The target is a glutaredoxin domain-containing protein from an Oscillospiraceae bacterium, possibly a single domain of it: MRKIVLYGTPTCGDCPPVKEALTQAGVTFAFVDVCESVGSLKKYLKIRDTAESHAMVREKHSVGIPTIVIDGEVILVNGPDHVKELVETYKLLEE

The starting binder is a nanobody: QVQLVESGGGLVQPGGSLRLSCVDSRSNFKGYQVNWYRQAPGKERELVAALISSRYTDYADSVKGRFTISRDNAKNTVYLQMRDLKPEDTAVYYCNLAIYYSSSDNPWGQGTQVTVSS

Predicted complex (target, then binder):
Amino acid sequence: MRKIVLYGTPTCGDCPPVKEALTQAGVTFAFVDVCESVGSLKKYLKIRDTAESHAMVREKHSVGIPTIVIDGEVILVNGPDHVKELVETYKLLEE
Amino acid sequence: QVQLVESGGGLVQPGGSLRLSCVDSRSNFKGYQVNWYRQAPGKERELVAALISSRYTDYADSVKGRFTISRDNAKNTVYLQMRDLKPEDTAVYYCNLAIYYSSSDNPWGQGTQVTVSS
């Protein structure tokens, strides 16, 4: 079973469409609400502060969500169309 | 060991244009985020452009409106189109995949020199 984690929060305008797109594609994933607790926020910030995918996020002082982690690989996600690309690129539905 | 190869640099007058190319020896980097960086002598390497997905790009404020990052999937090539070049754009330009955590897995290449002088 591949480990897929989506970091975001329900009140982020970009996060619900991405979460819905993953669900409709049939991807099994865990959702971490980065605003739910200090612990969840710290877990996300470790990613955001170091990942190369988030270099522009750090430069512009933005939050950088939604973010998906696929088998330890960190990916900044931009919209539901990007989810379709990720399903193909990372073969998220292969048996 | 995988390494992106940059090309297309050169000497250009202020106001001029160049198109840089970024080619991955791997045949399949479609869908991966690619970042363009630059480093001027004596300065830290800085991010200038990001191709986050096929439909989403982002830019440092200093180059926004002048630089365009794009991808040609048929050629497995990412481009940085630079327009209205200024002396402060003088640097060695690098591209890198934004998904590797180790320099040994995705080391920086030699880059391509861009020189803007009057």
């Amino acid at each position: 079973m591949r480990k897929i984690v989506l970091y975001g929060t329900p009140t982020c305008g970009d996060c619900p469409p991405v979460k819905e797109a993953l669900t409709q594609a049939g991807v099994t994933f865990a959702f971490v609400d980065v605003c739910e607790s200090v612990g969840s926020l710290k877990k996300y910030l470790k990613i955001r502060d170091t990942a190369e995918s988030h270099a522009m996020v750090r430069e512009k002082h933005s939050v950088g969500i939604p973010t998906i982690v696929i088998d330890g690989e960190v990916i900044l996600v931009n919209g539901p169309d990007h989810v379709k690309e990720l399903v193909e690129t990372y073969k998220l539905l292969e048996e | 060991q995988v390494q992106l190869v940059e090309s297309g640099g050169g000497l250009v007058q202020p106001g001029g244009s160049l198109r840089l190319s970024c080619v991955d020896s791997r045949s399949n980097f479609k869908g991966y985020q690619v970042n363009w960086y630059r480093q001027a002598p004596g300065k830290e390497r800085e991010l200038v452009a990001a191709l986050i997905s096929s439909r989403y790009t982002d830019y440092a404020d200093s180059v926004k409106g002048r630089f365009t990052i794009s991808r040609d999937n048929a050629k497995n090539t990412v481009y940085l189109q630079m327009r209205d070049l200024k002396p402060e754009d003088t640097a060695v330009y690098y591209c890198n995949l934004a998904i590797y955590y180790s320099s040994s897995d995705n080391p920086w290449g030699q880059g391509t020199q861009v020189t803007v002088s009057s």

Residues are numbered sequentially along each chain, not by an antibody scheme. The site spans the target's Glu52 to Lys60 segment, a strand from Glu73 to Leu76, loop residue Asn78 and a helix running through Asp81 to Tyr90. The binder's CDR1 lays Tyr32 against target Thr89 and Tyr90. CDR2 covers target Leu76 and His82 and forms salt bridges to target Asp81 and Lys60. CDR3 meets the strand and the target's Glu52–Ser53 loop, while framework Tyr37 and Leu47 contact target Glu52 and Met56, respectively.

All structures and binding outcomes here come from calculation rather than experiment. Each variant is built on and compared with the current lead, initially the starting nanobody.

## Variant 1: I52L + R55Y + Y100F

I52L + R55Y + Y100F reduces predicted binding. In the lead, binder Ile52 rests on target Leu76 and binder Arg55 pairs with target Asp81. Tyrosine cannot keep that salt bridge, a plausible cost, but the variant has no reliable structure and no substitution is isolated.

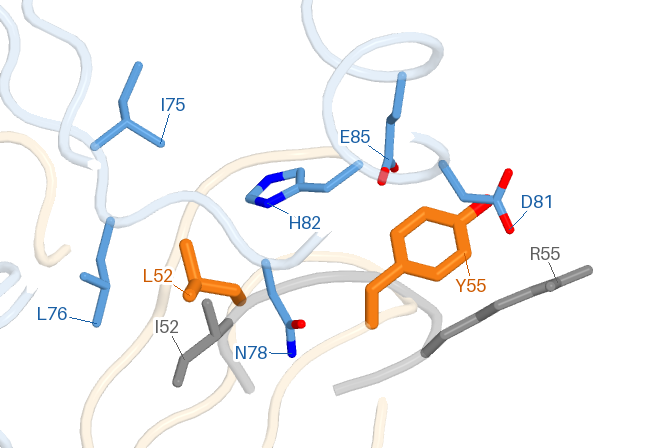
R55Y and I52L near target Leu76 and Asp81, with old side chains gray, new ones orange and target residues blue. Here and below, any dashes link polar atoms that lie close in one sampled model; the description keeps to bonds found in a majority of the models.

## Variant 2: Y100R

Y100R gives a poorer predicted binder. Binder Tyr100 only grazes target Glu52, and the arginine variant cannot be placed with confidence, so contacts do not explain the loss.

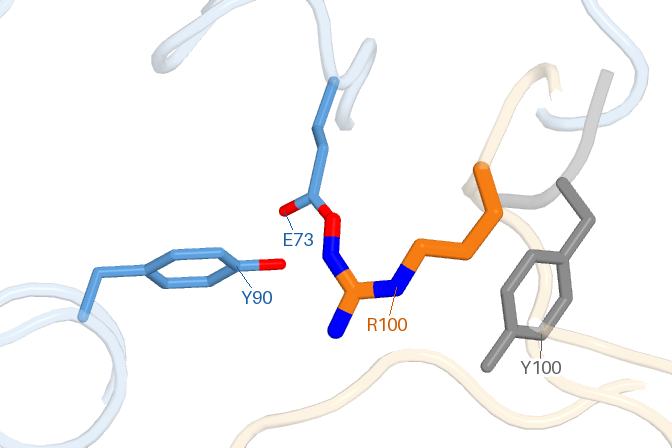
Y100R beside target Glu73 and Tyr90.

## Variant 3: Y32I

Y32I improves predicted binding and becomes the current lead. Isoleucine lies against target Thr89 and Tyr90, as tyrosine did. The gains appear elsewhere: binder Lys30 meets target Glu85, the binder's Gly31 backbone hydrogen-bonds to target His82, and binder Ile99 pairs backbones with target Val74. The smaller side chain may let the loops settle closer.

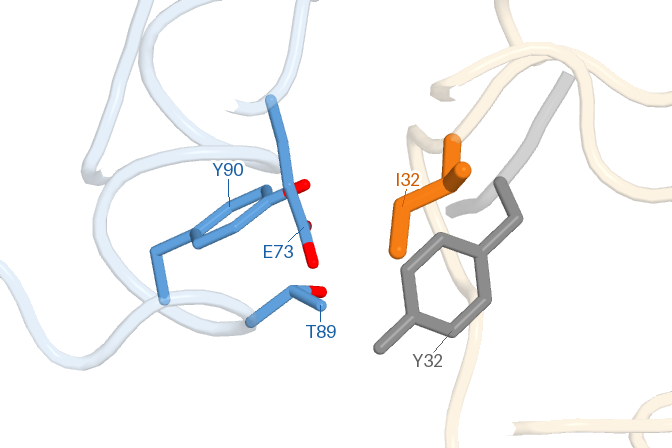
Y32I beside target Thr89 and Tyr90.

## Variant 4: G31Y + A50M + R55G

With G31Y + A50M + R55G, predicted binding is greatly reduced, and no dependable complex emerges. A ring at binder position 31 could crowd the backbone bond to target His82. Methionine also adds bulk near target Met56, and glycine removes the charge that paired with target Asp81.

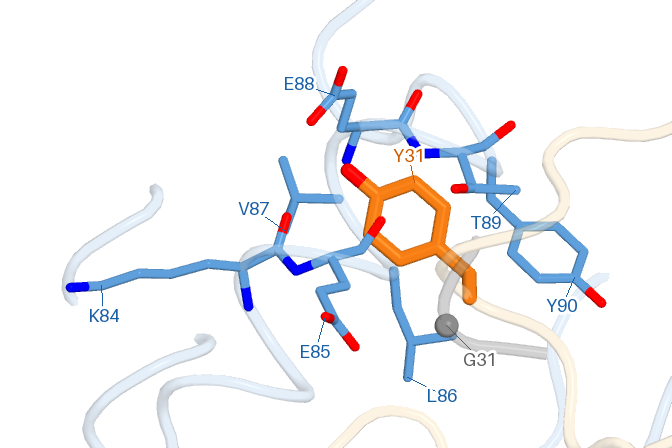
G31Y overlaid on the lead's pose, near target Glu85, Leu86 and Thr89.

## Variant 5: K30S

K30S leaves predicted binding essentially unchanged and is not kept. Serine gives up packing against target Glu85 but retains the backbone hydrogen bond to target Thr89, suggesting that the lysine side chain adds little in this lead.

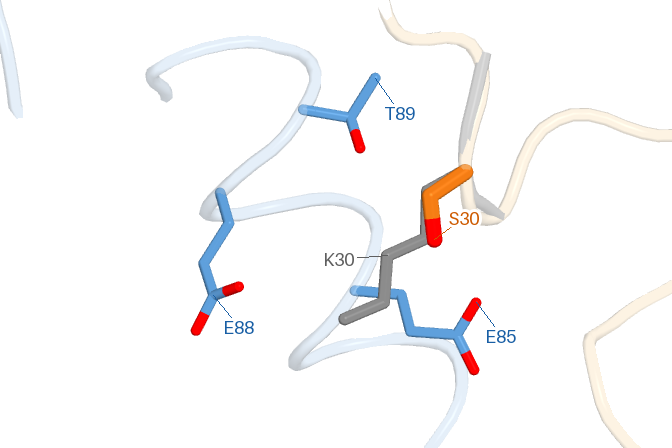
K30S near target Glu85, Glu88 and Thr89.

## Variant 6: S53I + Y100R

S53I + Y100R is a much poorer predicted binder. In the lead, binder Ser53 sits against target His82, and binder Tyr100 shares a backbone hydrogen bond with target Glu52. Branched isoleucine may not fit the serine's space, although the variant's placement is uncertain and arginine may contribute.

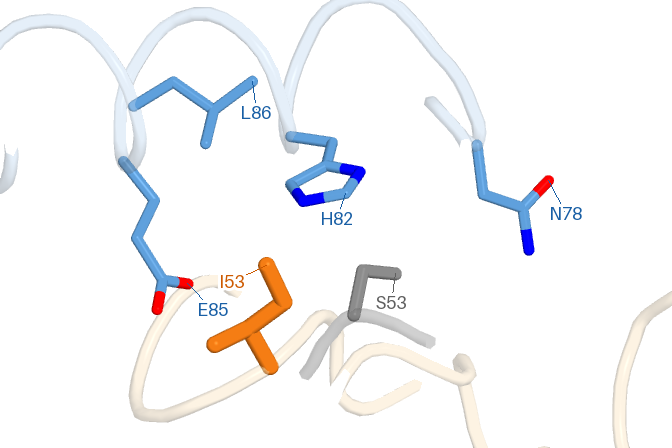
S53I near target Asn78, His82 and Glu85.

## Variant 7: I99A + Y101I

I99A + Y101I is a better predicted binder, and both substitutions are carried forward. Binder Ile99 contacted target Glu73 and Val74, and binder Tyr101 leaned on that valine; their replacements touch the target only lightly. Binder Tyr100 now packs against target Glu73 and bonds to it through its backbone, while binder Asn35, Tyr100 and Ser103 lose hydrogen bonds to target Glu52. Smaller side chains apparently let CDR3 rearrange.

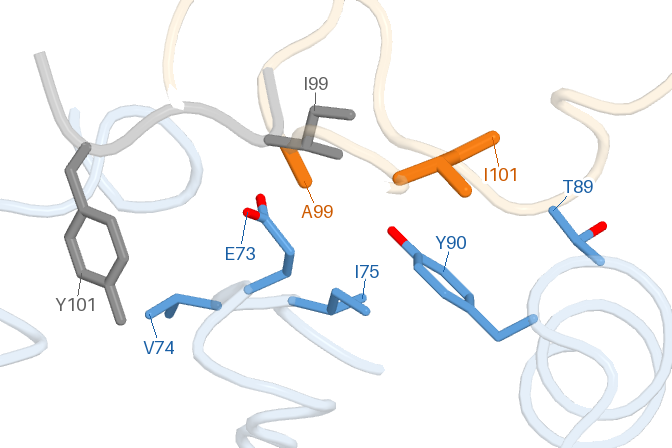
I99A and Y101I near target Glu73, Val74 and Tyr90, with the old binder overlaid on the new pose.

## Variant 8: I52L + S54T

Predicted binding falls sharply with I52L + S54T. Leucine preserves the contacts with target Leu76 and His82, and threonine adds a hydrogen bond to target Glu85. Binder Tyr100 loses its backbone bond to target Glu73, which may matter, but the contacts hardly account for so large a drop.

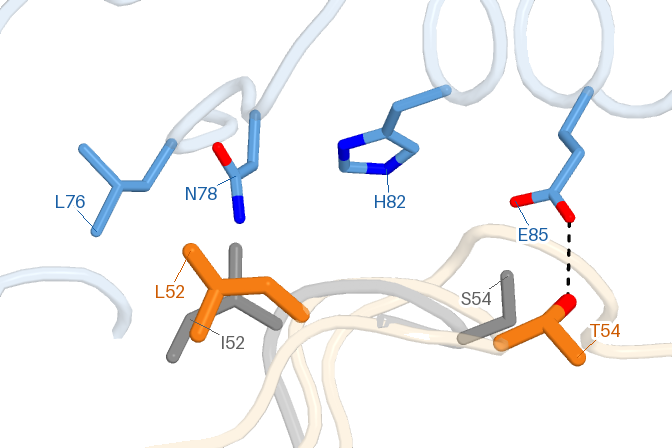
I52L and S54T near target Leu76, His82 and Glu85.

## Variant 9: K30S

On this lead, K30S reduces predicted binding. Serine again keeps the backbone bond to target Thr89 and loses contact with target Glu85. This time binder Tyr100 also loses its bond to target Glu73, while binder Ile101 meets target Glu52. A substitution's cost can evidently depend on another loop.

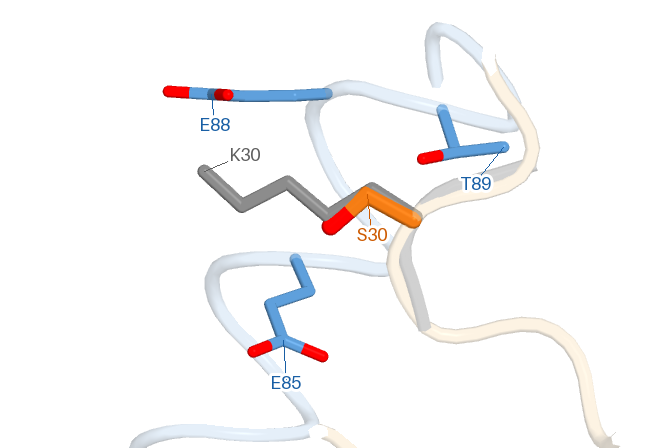
K30S beside target Glu85, Glu88 and Thr89.

## Variant 10: D58N + A98G + A99G

D58N + A98G + A99G makes a far poorer predicted binder, with no trustworthy pose. Neutral asparagine cannot reproduce the salt bridge from binder Asp58 to target Lys60. The glycines remove the methyl group that lay against target Glu52 and Ser53 and probably loosen CDR3.

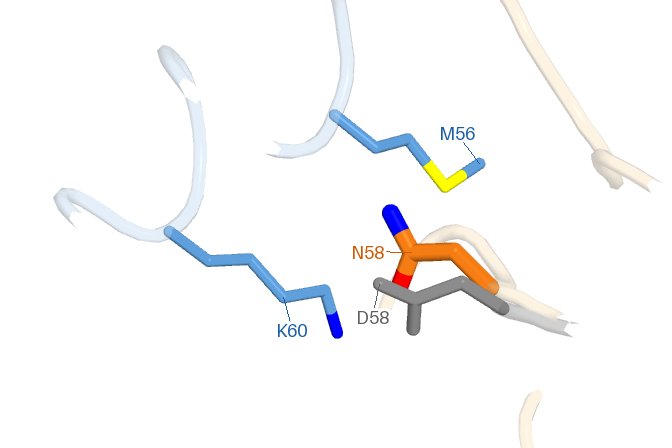
D58N overlaid on the lead's pose, near target Met56 and Lys60.

## Variant 11: I32Y

The reversion I32Y greatly reduces predicted binding. Tyrosine still contacts target Thr89 and Tyr90, but the backbone bond from binder Gly31 to target His82 disappears. This mirrors variant 3 and supports the inference that isoleucine helps by letting the neighboring backbone reach the target.

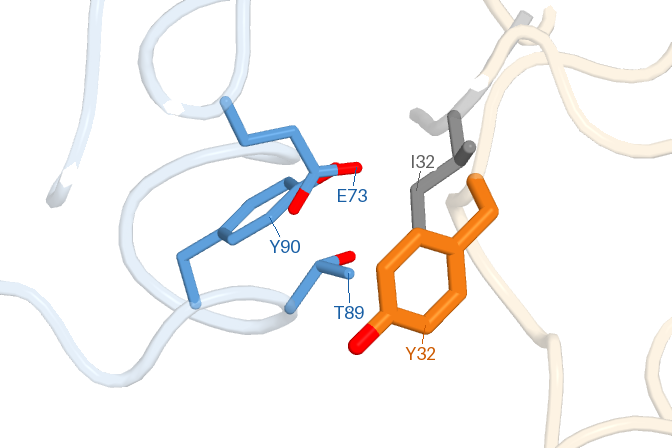
I32Y beside target Thr89 and Tyr90.

## Variant 12: S53R + S103A

S53R + S103A lowers predicted binding steeply and leaves the docking uncertain. Binder Ser103 only brushes target Glu73, whereas binder Ser53 lies directly against target His82. Crowding by arginine is therefore the likelier cause, though it is not isolated.

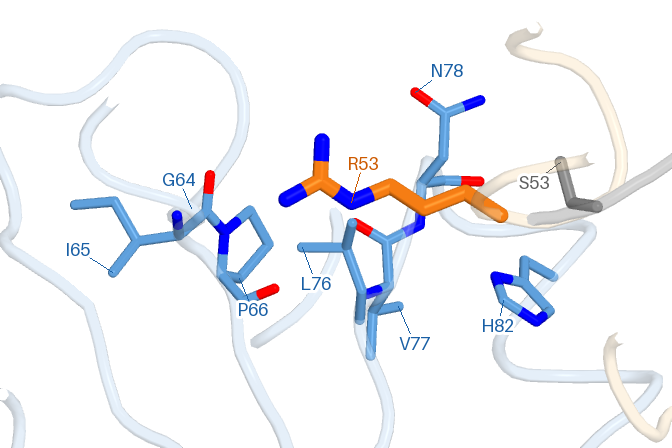
S53R overlaid on the lead's pose, near target Leu76, Asn78 and His82.

## Variant 13: I52W + I101S

I52W + I101S yields a much poorer predicted binder whose orientation is unresolved. Tryptophan may be too large for the space that binder Ile52 fills against target Leu76. Serine also removes a nonpolar group near target Thr89 and Tyr90.

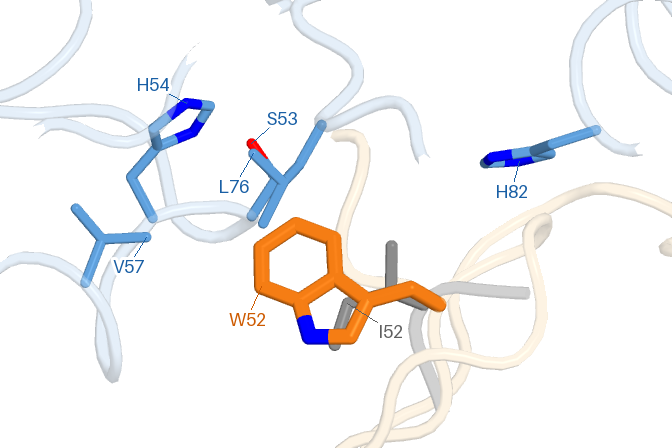
I52W overlaid on the lead's pose, near target Val57, Leu76 and His82.

## Variant 14: N28T + Y100W

After N28T + Y100W, predicted binding is greatly reduced. Binder Asn28 scarcely reaches target Thr89, but binder Tyr100 engages target Glu73 through packing and a backbone bond. A larger ring might disturb both, although no reliable structure confirms this.

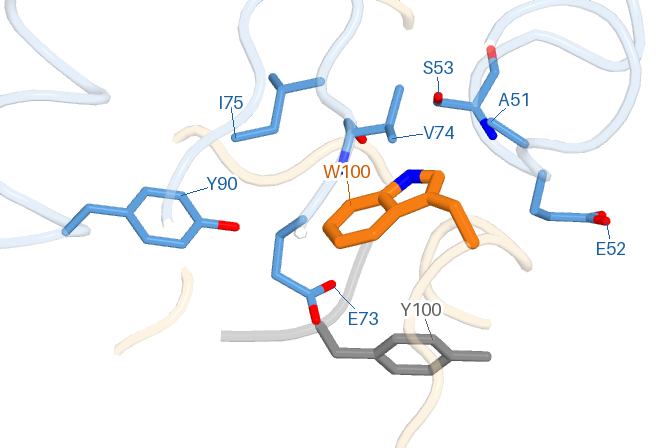
Y100W overlaid on the lead's pose, near target Glu52, Glu73 and Tyr90.

## Variant 15: F29I + I32L + D58R

F29I + I32L + D58R is a far poorer predicted binder and finds no convincing placement. Arginine puts a positive charge where binder Asp58 paired with target Lys60, so repulsion is plausible. Leucine changes the shape facing target Thr89 and Tyr90, and binder Phe29, without a steady target contact, may support CDR1 internally.

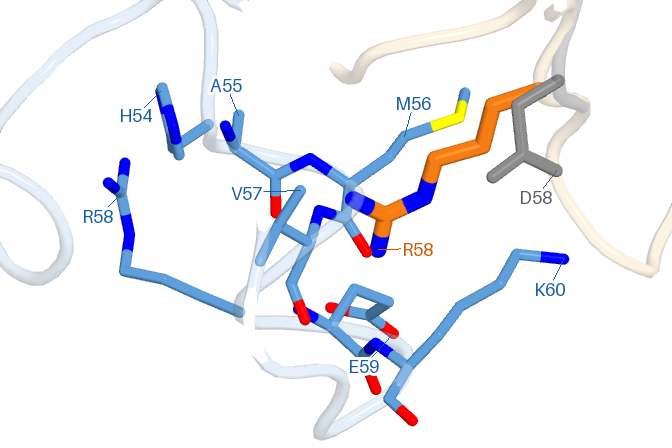
D58R overlaid on the lead's pose, near target Met56 and Lys60.

## Variant 16: Q33S + S54R

Q33S + S54R sharply reduces predicted binding. Binder Gln33 hydrogen-bonds to the backbone of target Ser53, which serine may be too short to reach. Arginine could in principle pair with target Glu85, but the modelled complex is too uncertain to show it.

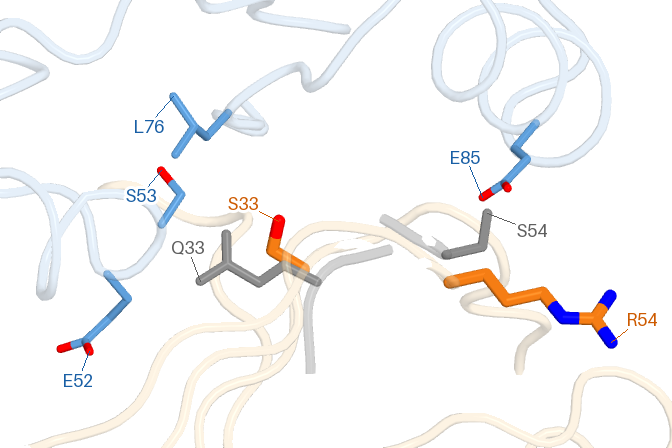
Q33S and S54R near target Ser53 and Glu85.

## Variant 17: A98L

A98L alone makes a much poorer predicted binder, with no well-defined complex. The methyl group of binder Ala98 fits against target Glu52 and Ser53. Leucine probably needs more room than this loop allows.

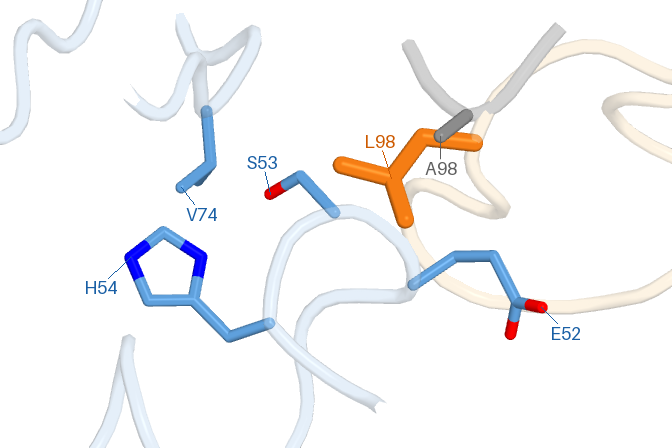
A98L overlaid on the lead's pose, near target Glu52, Ser53 and Val74.

## Variant 18: N28S + T57A + Y100R

N28S + T57A + Y100R improves predicted binding and becomes the current lead. Binder Arg100 keeps the packing and backbone bond to target Glu73, adds a salt bridge to it, and gains a backbone bond to target Tyr90. Binder Ser28 and Ala57 make no stable target contacts, so arginine is the likeliest contributor, though unproven. Y100R was unfavorable in variant 2 and part of a loss in variant 6; the intervening CDR3 substitutions may have positioned it to reach the glutamate.

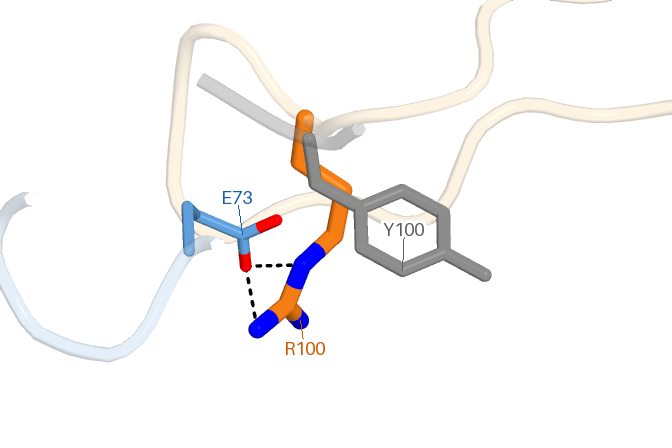
Y100R beside target Glu73.

## Variant 19: S53D + A98P

With S53D + A98P, predicted binding is greatly reduced and the pose becomes doubtful. Aspartate brings a charge into the close contact with target His82. Proline constrains the binder's backbone beside target Glu52 and Ser53. Either could be responsible.

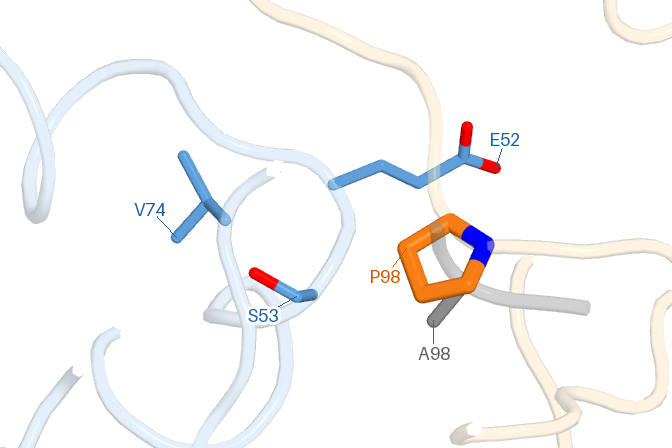
A98P near target Glu52, Ser53 and Val74.

## The resulting design

The best design is variant 18, a far better predicted binder than the start, carrying N28S + Y32I + T57A + I99A + Y100R + Y101I: QVQLVESGGGLVQPGGSLRLSCVDSRSSFKGIQVNWYRQAPGKERELVAALISSRYADYADSVKGRFTISRDNAKNTVYLQMRDLKPEDTAVYYCNLAARISSSDNPWGQGTQVTVSS

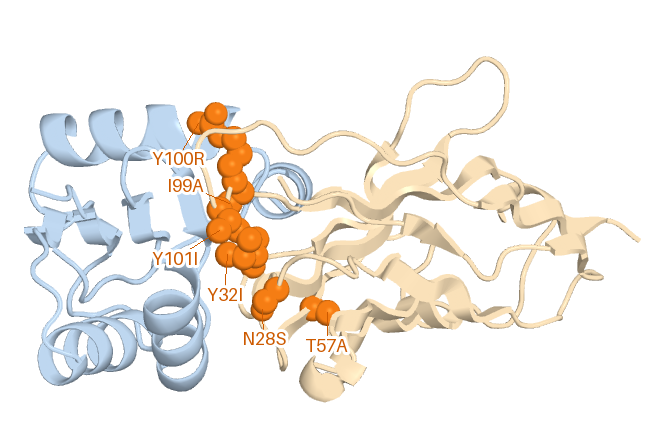
The final complex, with the target pale blue, the binder pale orange and side chains that differ from the start as orange spheres.

Along the target's Asp81 to Tyr90 helix, the predictions favor isoleucine over tyrosine at binder position 32, beside a Gly31 whose backbone reaches target His82. Binder Lys30 packs against target Glu85 and, in the final model, pairs with target Glu88. In CDR2 they favor Ile52 against target Leu76, with small polar serines at 53 and 54 facing target His82 and Glu85.

Elsewhere, they favor complementary charges: binder Asp58, joined by Asp61, at target Lys60, and binder Arg100 at target Glu73 when flanked by Ala99 and Ile101. The target's Glu52–Ser53 loop is met by the binder's small Ala98 and by hydrogen bonds from its Gln33 and Tyr37, while binder Leu47 covers target Ala55 and Met56.

The clearest things to avoid in the binder are leucine at 98 and a return to tyrosine at 32. Combined substitutions also argue, less directly, against bulk at 31, 52 and 53 and against losing the negative charge at 58.